Q: What surface of the target does this nanobody cover?

A: It covers helices and neighboring loops of a putative NAD(P)H nitroreductase from Burkholderiales. All structures and effects described here are computed predictions, not measurements.

Q: The target sequence is: MSALSILDTPVPGTVGRTAYADLTATLIQTRQQLAPKRLFAPGPDARQIHAYFQAAAAAPDHGQILPWRFVVVPAASRAALGEVFAQALRERDASASDKELAEARDKAHRGPFVALAIVRDATDDHPEIPLQERLISLGCAIQNLLLSAHADGFGSGLVSGQAMQTARLRRLFAMAHNEQAVCFVAIGTADRRKPIRPRPDPALFVSELNCEADHV

The starting nanobody is: QVQLVESGGGLVQAGGSLRLSCAASRRTFRILTMAWFRQAPGKEREFVAKISWFGGSTTYGDSVKGRFTISRDKGKNTVYLQMDSLKPEDTAVYYCAADVVIKVGGQYGLELYWGQGTQVTVSS

Predicted starting complex, target first:
Amino acid sequence: MSALSILDTPVPGTVGRTAYADLTATLIQTRQQLAPKRLFAPGPDARQIHAYFQAAAAAPDHGQILPWRFVVVPAASRAALGEVFAQALRERDASASDKELAEARDKAHRGPFVALAIVRDATDDHPEIPLQERLISLGCAIQNLLLSAHADGFGSGLVSGQAMQTARLRRLFAMAHNEQAVCFVAIGTADRRKPIRPRPDPALFVSELNCEADHV
Amino acid sequence: QVQLVESGGGLVQAGGSLRLSCAASRRTFRILTMAWFRQAPGKEREFVAKISWFGGSTTYGDSVKGRFTISRDKGKNTVYLQMDSLKPEDTAVYYCAADVVIKVGGQYGLELYWGQGTQVTVSS
């Protein structure tokens, strides 16, 4: 029996564990990173966006301190983001041509939905919860968001770049002194899929602690 | 291989309605999303609508919102596009597409399959 017909039946409370496990594995294993240049209109609507951020809110969060936020970059603000990218390029490469600066600006217009993920470090806030735990929480929030969009048939991807740590980006996003830009999240309609990329075997990154009581 | 077979195209007067169907082949497979695209002569292919297979979440292109409705019948492996208030601008070849789960070398992925298309012509 190769078909899981129970996945095709919307009967609340009757879906078995095997059906949930199979759907979960399918969504996780089929999600792909797609760059914003491969993501086209339409993006998710307001109801879908709300649902994806509800999924992000389910991330583990030590102390329930909400140590991250997302800033959506609407169409009207993409030009301002583009100037941040262009000026960051000029600052790191004084010889950048007008063409290269224009290309940097154009990157800000890719993807019908784009948001910046921002983390709050422990400075002046819950000093017992270090940045590392906050970044783990944000990573979980982002992955929940990506899986939810994928379940609706959207493509998505994370991007960063050399502009992330610039003063200009911090000013544009009104970032506090204890905040750091982590990455952009892009979601949109994809008309192509990438070839399947091999995933590492768990044996490459999972091991068992071997502890011997013999050094005394 | 998955085959997608569209039907229901034809000639209709402006303001009229049509219902397109797209049936996936009889072989067993797992669909994540089905969608409709369209392409008029000399234009790029345009997204029309999509539906997620299990959750039923729908998304529409701006040019068809409020006039077109996508739905599915999971028992028949079929997606439908109800097109109401048709305009001459809706004239195009309509293509069905499906994201299908494949397994290659023990790993899951997606492959996008396309139907052959069905002509819709809306006369003024």
């Amino acid at each position: 029996m190769s078909a899981l017909s129970i996945l095709d039946t919307p009967v609340p409370g009757t879906v078995g564990r095997t059906a949930y496990a199979d759907l979960t594995a399918t969504l996780i294993q089929t999600r792909q990173q797609l760059a914003p240049k491969r993501l086209f209109a339409p993006g998710p609507d307001a109801r879908q966006i709300h649902a994806y951020f509800q999924a992000a809110a389910a991330a583990p969060d030590h102390g329930q301190i909400l140590p991250w936020r997302f800033v959506v970059v609407p169409a009207a603000s993409r030009a301002a983001l583009g100037e941040v990218f262009a000026q960051a390029l000029r600052e790191r490469d004084a010889s950048a041509s007008d063409k290269e600066l224009a290309e940097a600006r154009d990157k800000a217009h890719r993807g019908p939905f784009v948001a910046l993920a921002i983390v709050r470090d422990a400075t002046d806030d819950h000093p017992e919860i270090p940045l590392q735990e906050r970044l783990i929480s944000l990573g979980c929030a982002i992955q929940n968001l990506l899986l939810s969009a994928h379940a609706d048939g959207f493509g998505s991807g994370l991007v960063s770049g050399q502009a992330m740590q610039t003063a200009r980006l911090r000013r544009l996003f009104a970032m506090a002194h204890n905040e750091q830009a982590v990455c952009f999240v892009a979601i949109g309609t994809a008309d192509r899929r990438k070839p399947i990329r091999p995933r590492p075997d768990p044996a490459l990154f999972v091991s068992e602690l071997n502890c011997e009581a013999d050094h005394v | 291989q998955v085959q997608l077979v569209e039907s229901g195209g034809g000639l209709v007067q402006a303001g009229g309605s049509l219902r397109l169907s797209c049936a996936a082949s009889r072989r067993t497979f797992r669909i994540l999303t089905m969608a409709w695209f369209r392409q008029a002569p000399g234009k790029e292919r345009e997204f029309v609508a999509k539906i997620s297979w299990f959750g039923g979440s729908t998304t529409y292109g701006d040019s068809v919102k409020g006039r077109f409705t996508i739905s599915r019948d999971k028992g028949k492996n079929t997606v439908y596009l109800q097109m109401d208030s048709l305009k001459p601008e809706d004239t195009a070849v309509y293509y069905c597409a499906a994201d299908v789960v494949i397994k290659v070398g023990g790993q899951y992925g997606l492959e996008l399959y396309w139907g052959q298309g069905t002509q819709v012509t809306v006369s003024s």

With each chain numbered sequentially, what does changing the binder's glycine 55 to threonine, in CDR2, do?

A: It is predicted to be neutral. Glycine has no stable contact, whereas threonine rests against target Ala151 and hydrogen bonds to Asp152. Binder Ser52 gains a bond to the Ala151 backbone, but binder Ser57 loses its bond to Asp152, perhaps offsetting the gains. The parent sequence, meaning the best design so far, stays.

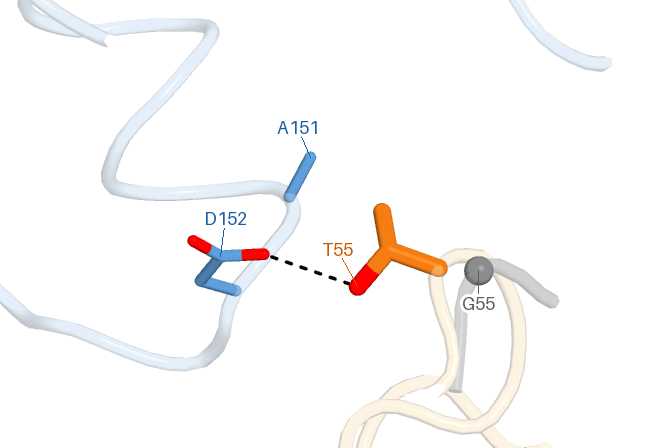
Glycine 55 to threonine, with the old residue gray, the new one orange, and target Ala151 and Asp152 blue. Here and below, any dashes link polar atoms that lie close in one sampled model; some don't hold up in repeat predictions, and the text doesn't count them.

Q: And phenylalanine 54 to arginine, next door?

A: Predicted affinity holds about level, and the substitution is not kept. Both side chains lie against target Leu23, and arginine also reaches Leu7.

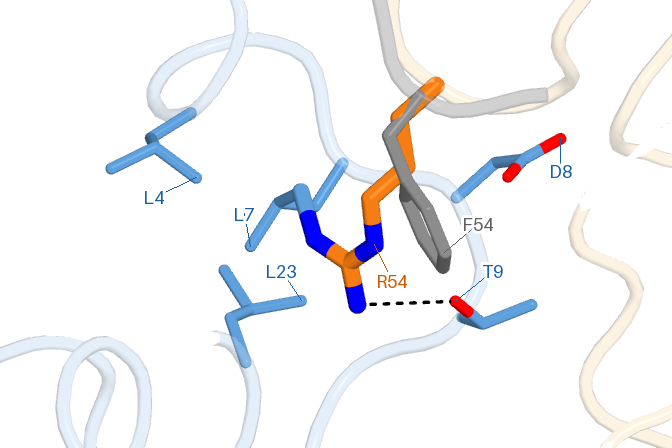
Phenylalanine 54 to arginine, near target Leu7 and Leu23.

Q: What about leucine 32 to phenylalanine, in CDR1?

A: This design is predicted to bind better and becomes the parent sequence. Leucine only grazes target Thr26, Thr30 and His150, while phenylalanine packs against Leu27 and His150. The larger ring probably fills the space between these helical residues, outweighing lost contacts with target Gly153 and Pro198.

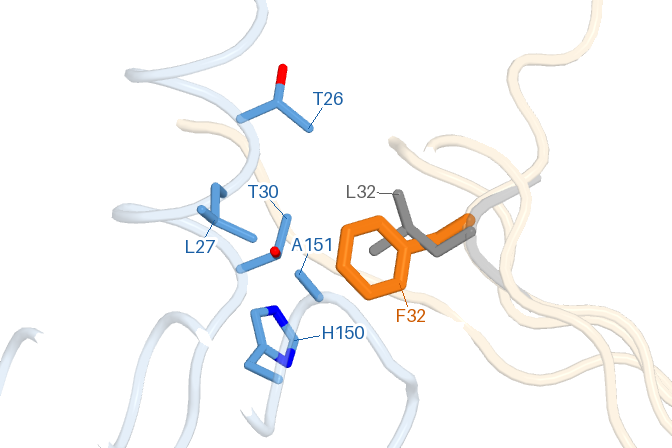
Leucine 32 to phenylalanine, among target Thr26, Leu27, Thr30 and His150.

Q: And phenylalanine 32 to valine?

A: Predicted affinity falls sharply, so phenylalanine stays. Valine is hydrophobic but apparently too short to reach target Leu27 and His150. Other losses include the salt bridge from binder Arg30 to target Asp22.

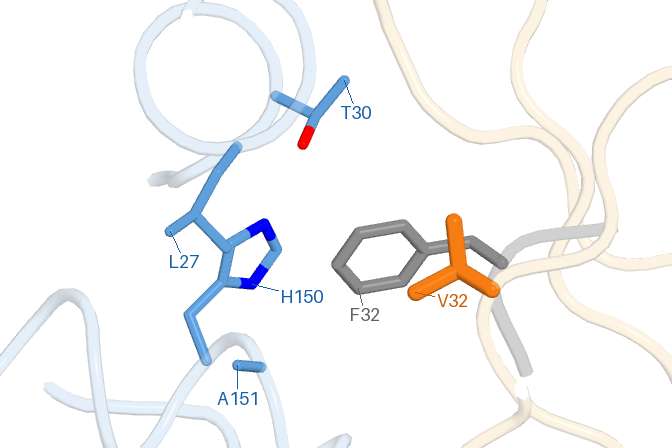
Phenylalanine 32 to valine, with target Leu27 and His150.

Q: How does phenylalanine 54 to methionine fare?

A: It comes out about even in the prediction and is not adopted. Methionine preserves the hydrophobic contact with target Leu23, which seems not to require a ring.

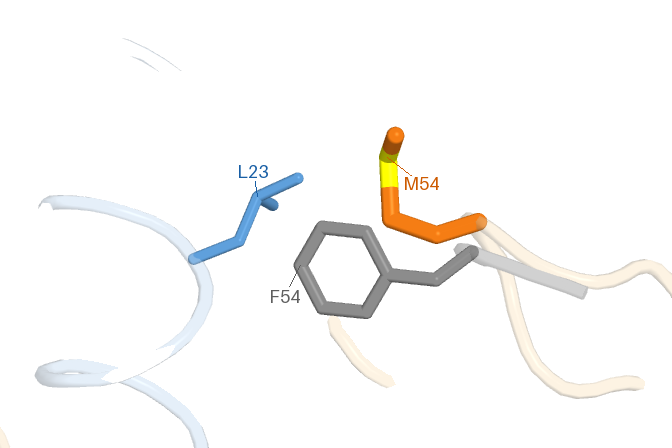
Phenylalanine 54 to methionine, beside target Leu23.

Q: What about phenylalanine 32 to leucine, with glutamine 107 to arginine and tyrosine 108 to leucine in CDR3?

A: The design is predicted to bind far worse and is dropped. Binder Leu32 touches target Thr26 instead of Leu27 and His150. Binder Arg107 meets target Pro198 but lacks glutamine's hydrogen bond to the Arg199 backbone. Binder Leu108 keeps only packing with target Gln29, whereas tyrosine also covers Ala25 and Thr26 and bonds to Asp22 and Gln29. Any of these losses could contribute.

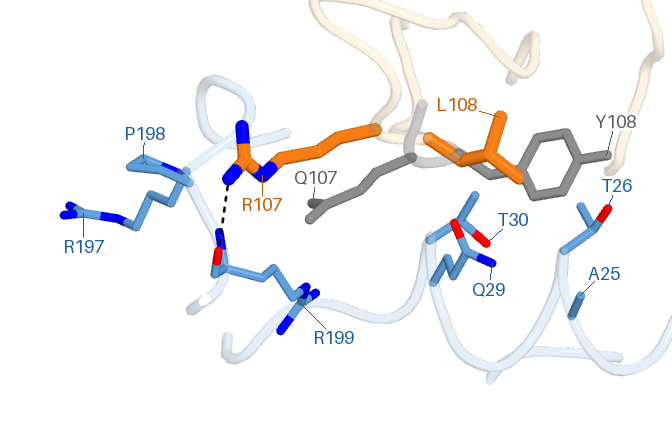
Tyrosine 108 to leucine and glutamine 107 to arginine, with target Gln29, Pro198 and Arg199.

Q: And threonine 33 to tyrosine in CDR1, with glutamine 107 to tyrosine and glycine 109 to leucine?

A: This comes out far behind in the prediction, leaving the parent sequence unchanged. Binder Tyr33 and Leu109 firm up glancing contacts with target Gly153 and Ile196, respectively. However, binder Tyr107 touches target Arg199 without the hydrogen bond, and binder Ile102 and Ser52 lose their packing on target Ile196 and Asp152. The added bulk may displace existing contacts.

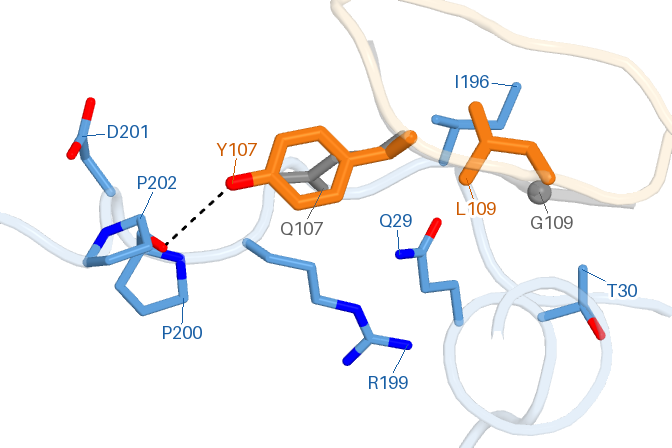
Glutamine 107 to tyrosine and glycine 109 to leucine, near target Ile196 and Arg199.

Q: What does glycine 106 to tyrosine, in CDR3, do?

A: It is predicted to be neutral and is not retained. Either residue merely brushes target Gln29, so the ring adds no real contact.

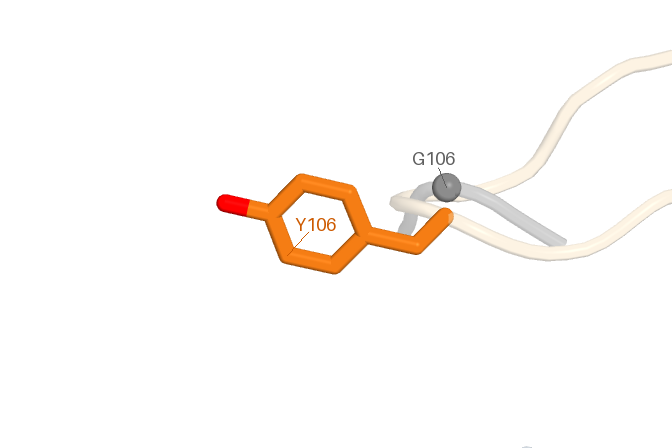
Glycine 106 to tyrosine, with no target residue close enough to draw.

Q: What about glycine 55 to threonine on the current parent sequence?

A: Predicted affinity rises, and threonine is carried forward. Unlike glycine, it again contacts target Ala151 and bonds to Asp152, with the same hydrogen bond gained by binder Ser52 and lost by Ser57. The binder now carries Phe32, so context seems to matter, though these contacts do not explain the different outcome.

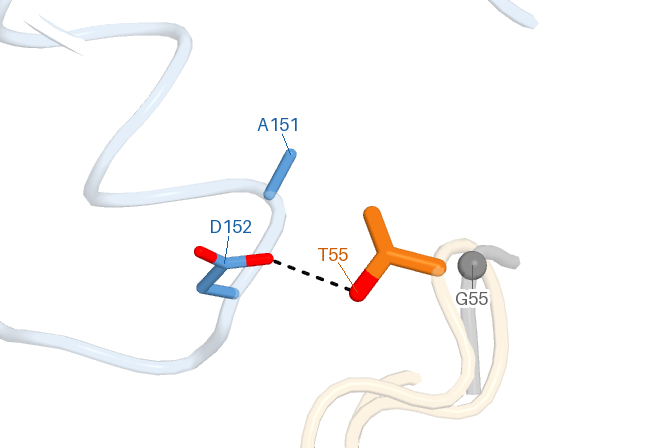
Glycine 55 to threonine, beside target Ala151 and Asp152.

Q: And threonine 59 to tyrosine, also in CDR2?

A: That is computed to be strongly unfavorable, so threonine stays. It sits against target Pro42 and Phe154. Tyrosine keeps Phe154 and bonds to Gln48 and the Asp152 backbone, but gives up Pro42. Binder Thr55 also loses target Ala151, and binder Ser57 loses target Gln48 and Asp152, suggesting that the ring crowds its neighbors.

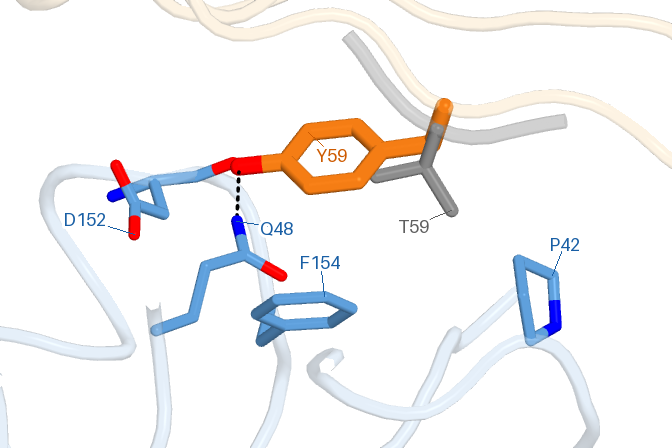
Threonine 59 to tyrosine, among target Pro42, Gln48, Asp152 and Phe154.

Q: How about phenylalanine 32 to glutamine?

A: It is predicted to bind worse and is set aside. Hydrogen bonds to target Thr30 and His150 replace the packing against Leu27 and His150. Polar bonds apparently do not make up for the buried ring.

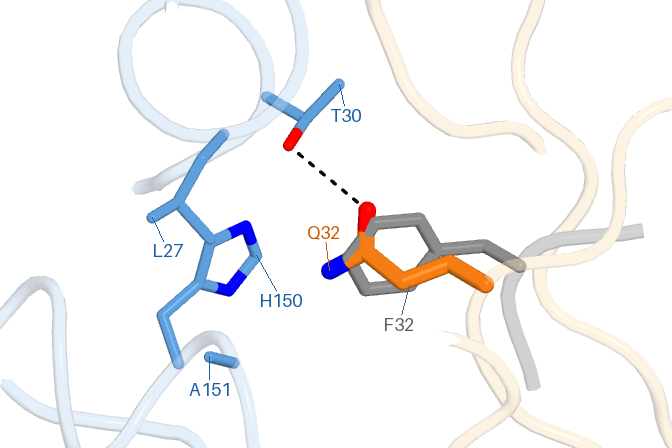
Phenylalanine 32 to glutamine, with target Leu27, Thr30 and His150.

Q: What of serine 52 to threonine and serine 57 to arginine in CDR2, plus tyrosine 108 to leucine?

A: The combination is predicted to be deleterious and is not kept. Binder Arg57 forms a salt bridge with target Asp152 but lacks serine's bond to Gln48. Binder Thr52 lacks the bond to target Ala151, binder Thr55 loses both its partners, and binder Leu108 misses target Asp22 and Ala25. The new charge pair seems a poor exchange for that network.

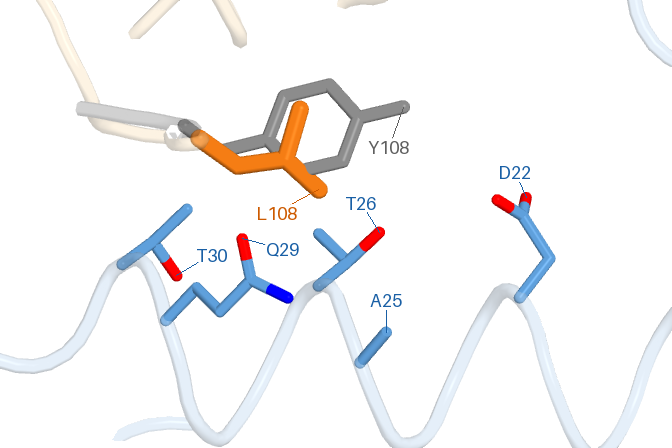
Tyrosine 108 to leucine, near target Asp22, Ala25, Thr26 and Gln29.

Q: And tyrosine 108 to tryptophan, leucine 110 to methionine and glutamate 111 to aspartate, all in CDR3?

A: Predicted affinity falls steeply, and the parent sequence stands. Tryptophan retains tyrosine's packing but not its bond to target Asp22, which also loses its salt bridge with binder Arg30. Methionine keeps target Thr30 and adds Arg193, while neither acidic residue at 111 makes a lasting contact. Disengaging Asp22 may be the cause, but no substitution is isolated.

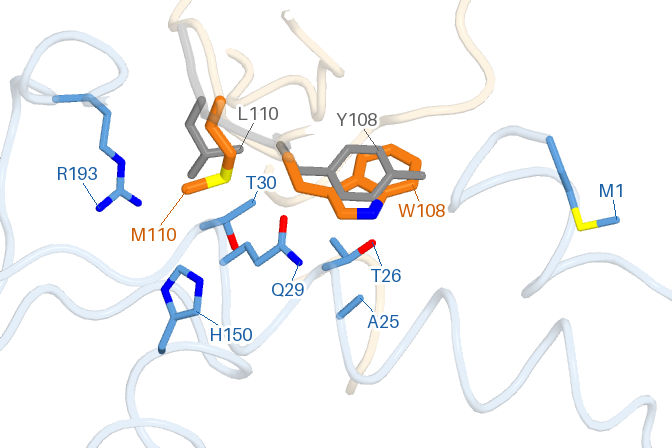
Tyrosine 108 to tryptophan and leucine 110 to methionine, with target Thr26, Gln29, Thr30 and Arg193.

Q: What about phenylalanine 29 to glycine, phenylalanine 54 to isoleucine and leucine 112 to glutamate, one in each CDR?

A: This design comes out ahead in the prediction, and all three are kept. Binder position 29 has no stable target contact either way. Isoleucine keeps target Leu23 but loses Leu27, which binder Phe54 also touches in the parent sequence. Glutamate packs against target Arg193, which leucine only skims. Their opposite charges may help, though the credit cannot be divided.

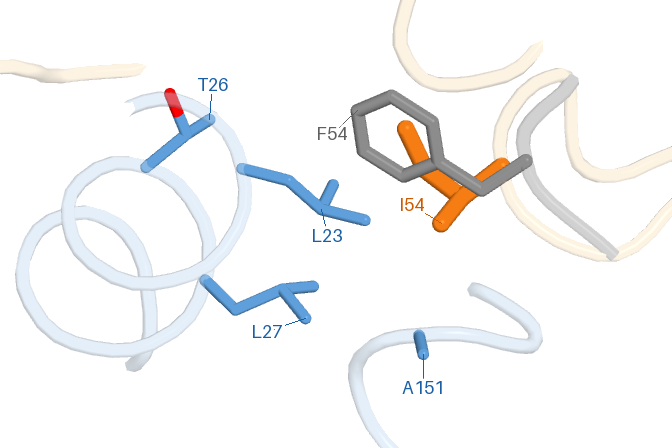
Phenylalanine 54 to isoleucine, near target Leu23 and Leu27.

Q: And threonine 59 to serine, with aspartate 99 to arginine and leucine 110 to tyrosine in CDR3?

A: It is predicted to bind much worse and is discarded. Serine lacks threonine's methyl group and scarcely reaches target Pro42 and Phe154. Binder Asp99 has no stable contact here, and arginine brings positive charge near target Arg192, possibly causing repulsion. Tyrosine keeps leucine's contact with target Thr30, while binder Phe32 loses one with target Thr26.

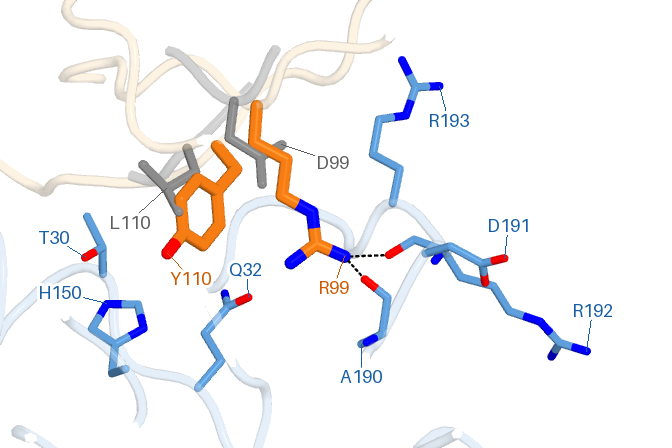
Leucine 110 to tyrosine and aspartate 99 to arginine, with target Thr30, Ala190 and Arg192.

Q: Which design is best overall?

A: The one carrying Gly29, Phe32, Ile54, Thr55 and Glu112. It is predicted to bind far better than the starting nanobody, with a confidently modelled interface.

Its sequence is: QVQLVESGGGLVQAGGSLRLSCAASRRTGRIFTMAWFRQAPGKEREFVAKISWITGSTTYGDSVKGRFTISRDKGKNTVYLQMDSLKPEDTAVYYCAADVVIKVGGQYGLEEYWGQGTQVTVSS

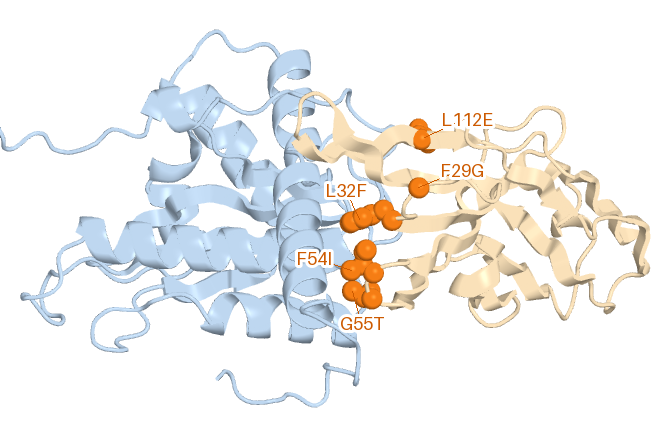
The final complex, with the target pale blue, the binder pale orange and the substituted side chains as orange spheres.

Q: What does this target want from a binder?

A: The predictions favor an aromatic ring at binder position 32, against target Leu27 and His150. In CDR2, they favor small hydroxyl-bearing residues: Ser52, Thr55 and Ser57 around target Ala151, Asp152 and Gln48, and Thr59 against target Pro42 and Phe154. Binder position 54 accepts varied side chains that reach target Leu23.

Less certainly, because these positions change only in combinations, they favor binder Tyr108 bonding to target Asp22, binder Gln107 bonding to the backbone of target Arg199, and binder Glu112 beside target Arg193. They disfavor smaller or polar residues at 32, a bulky ring at 59, and new contacts that come at the cost of the existing network.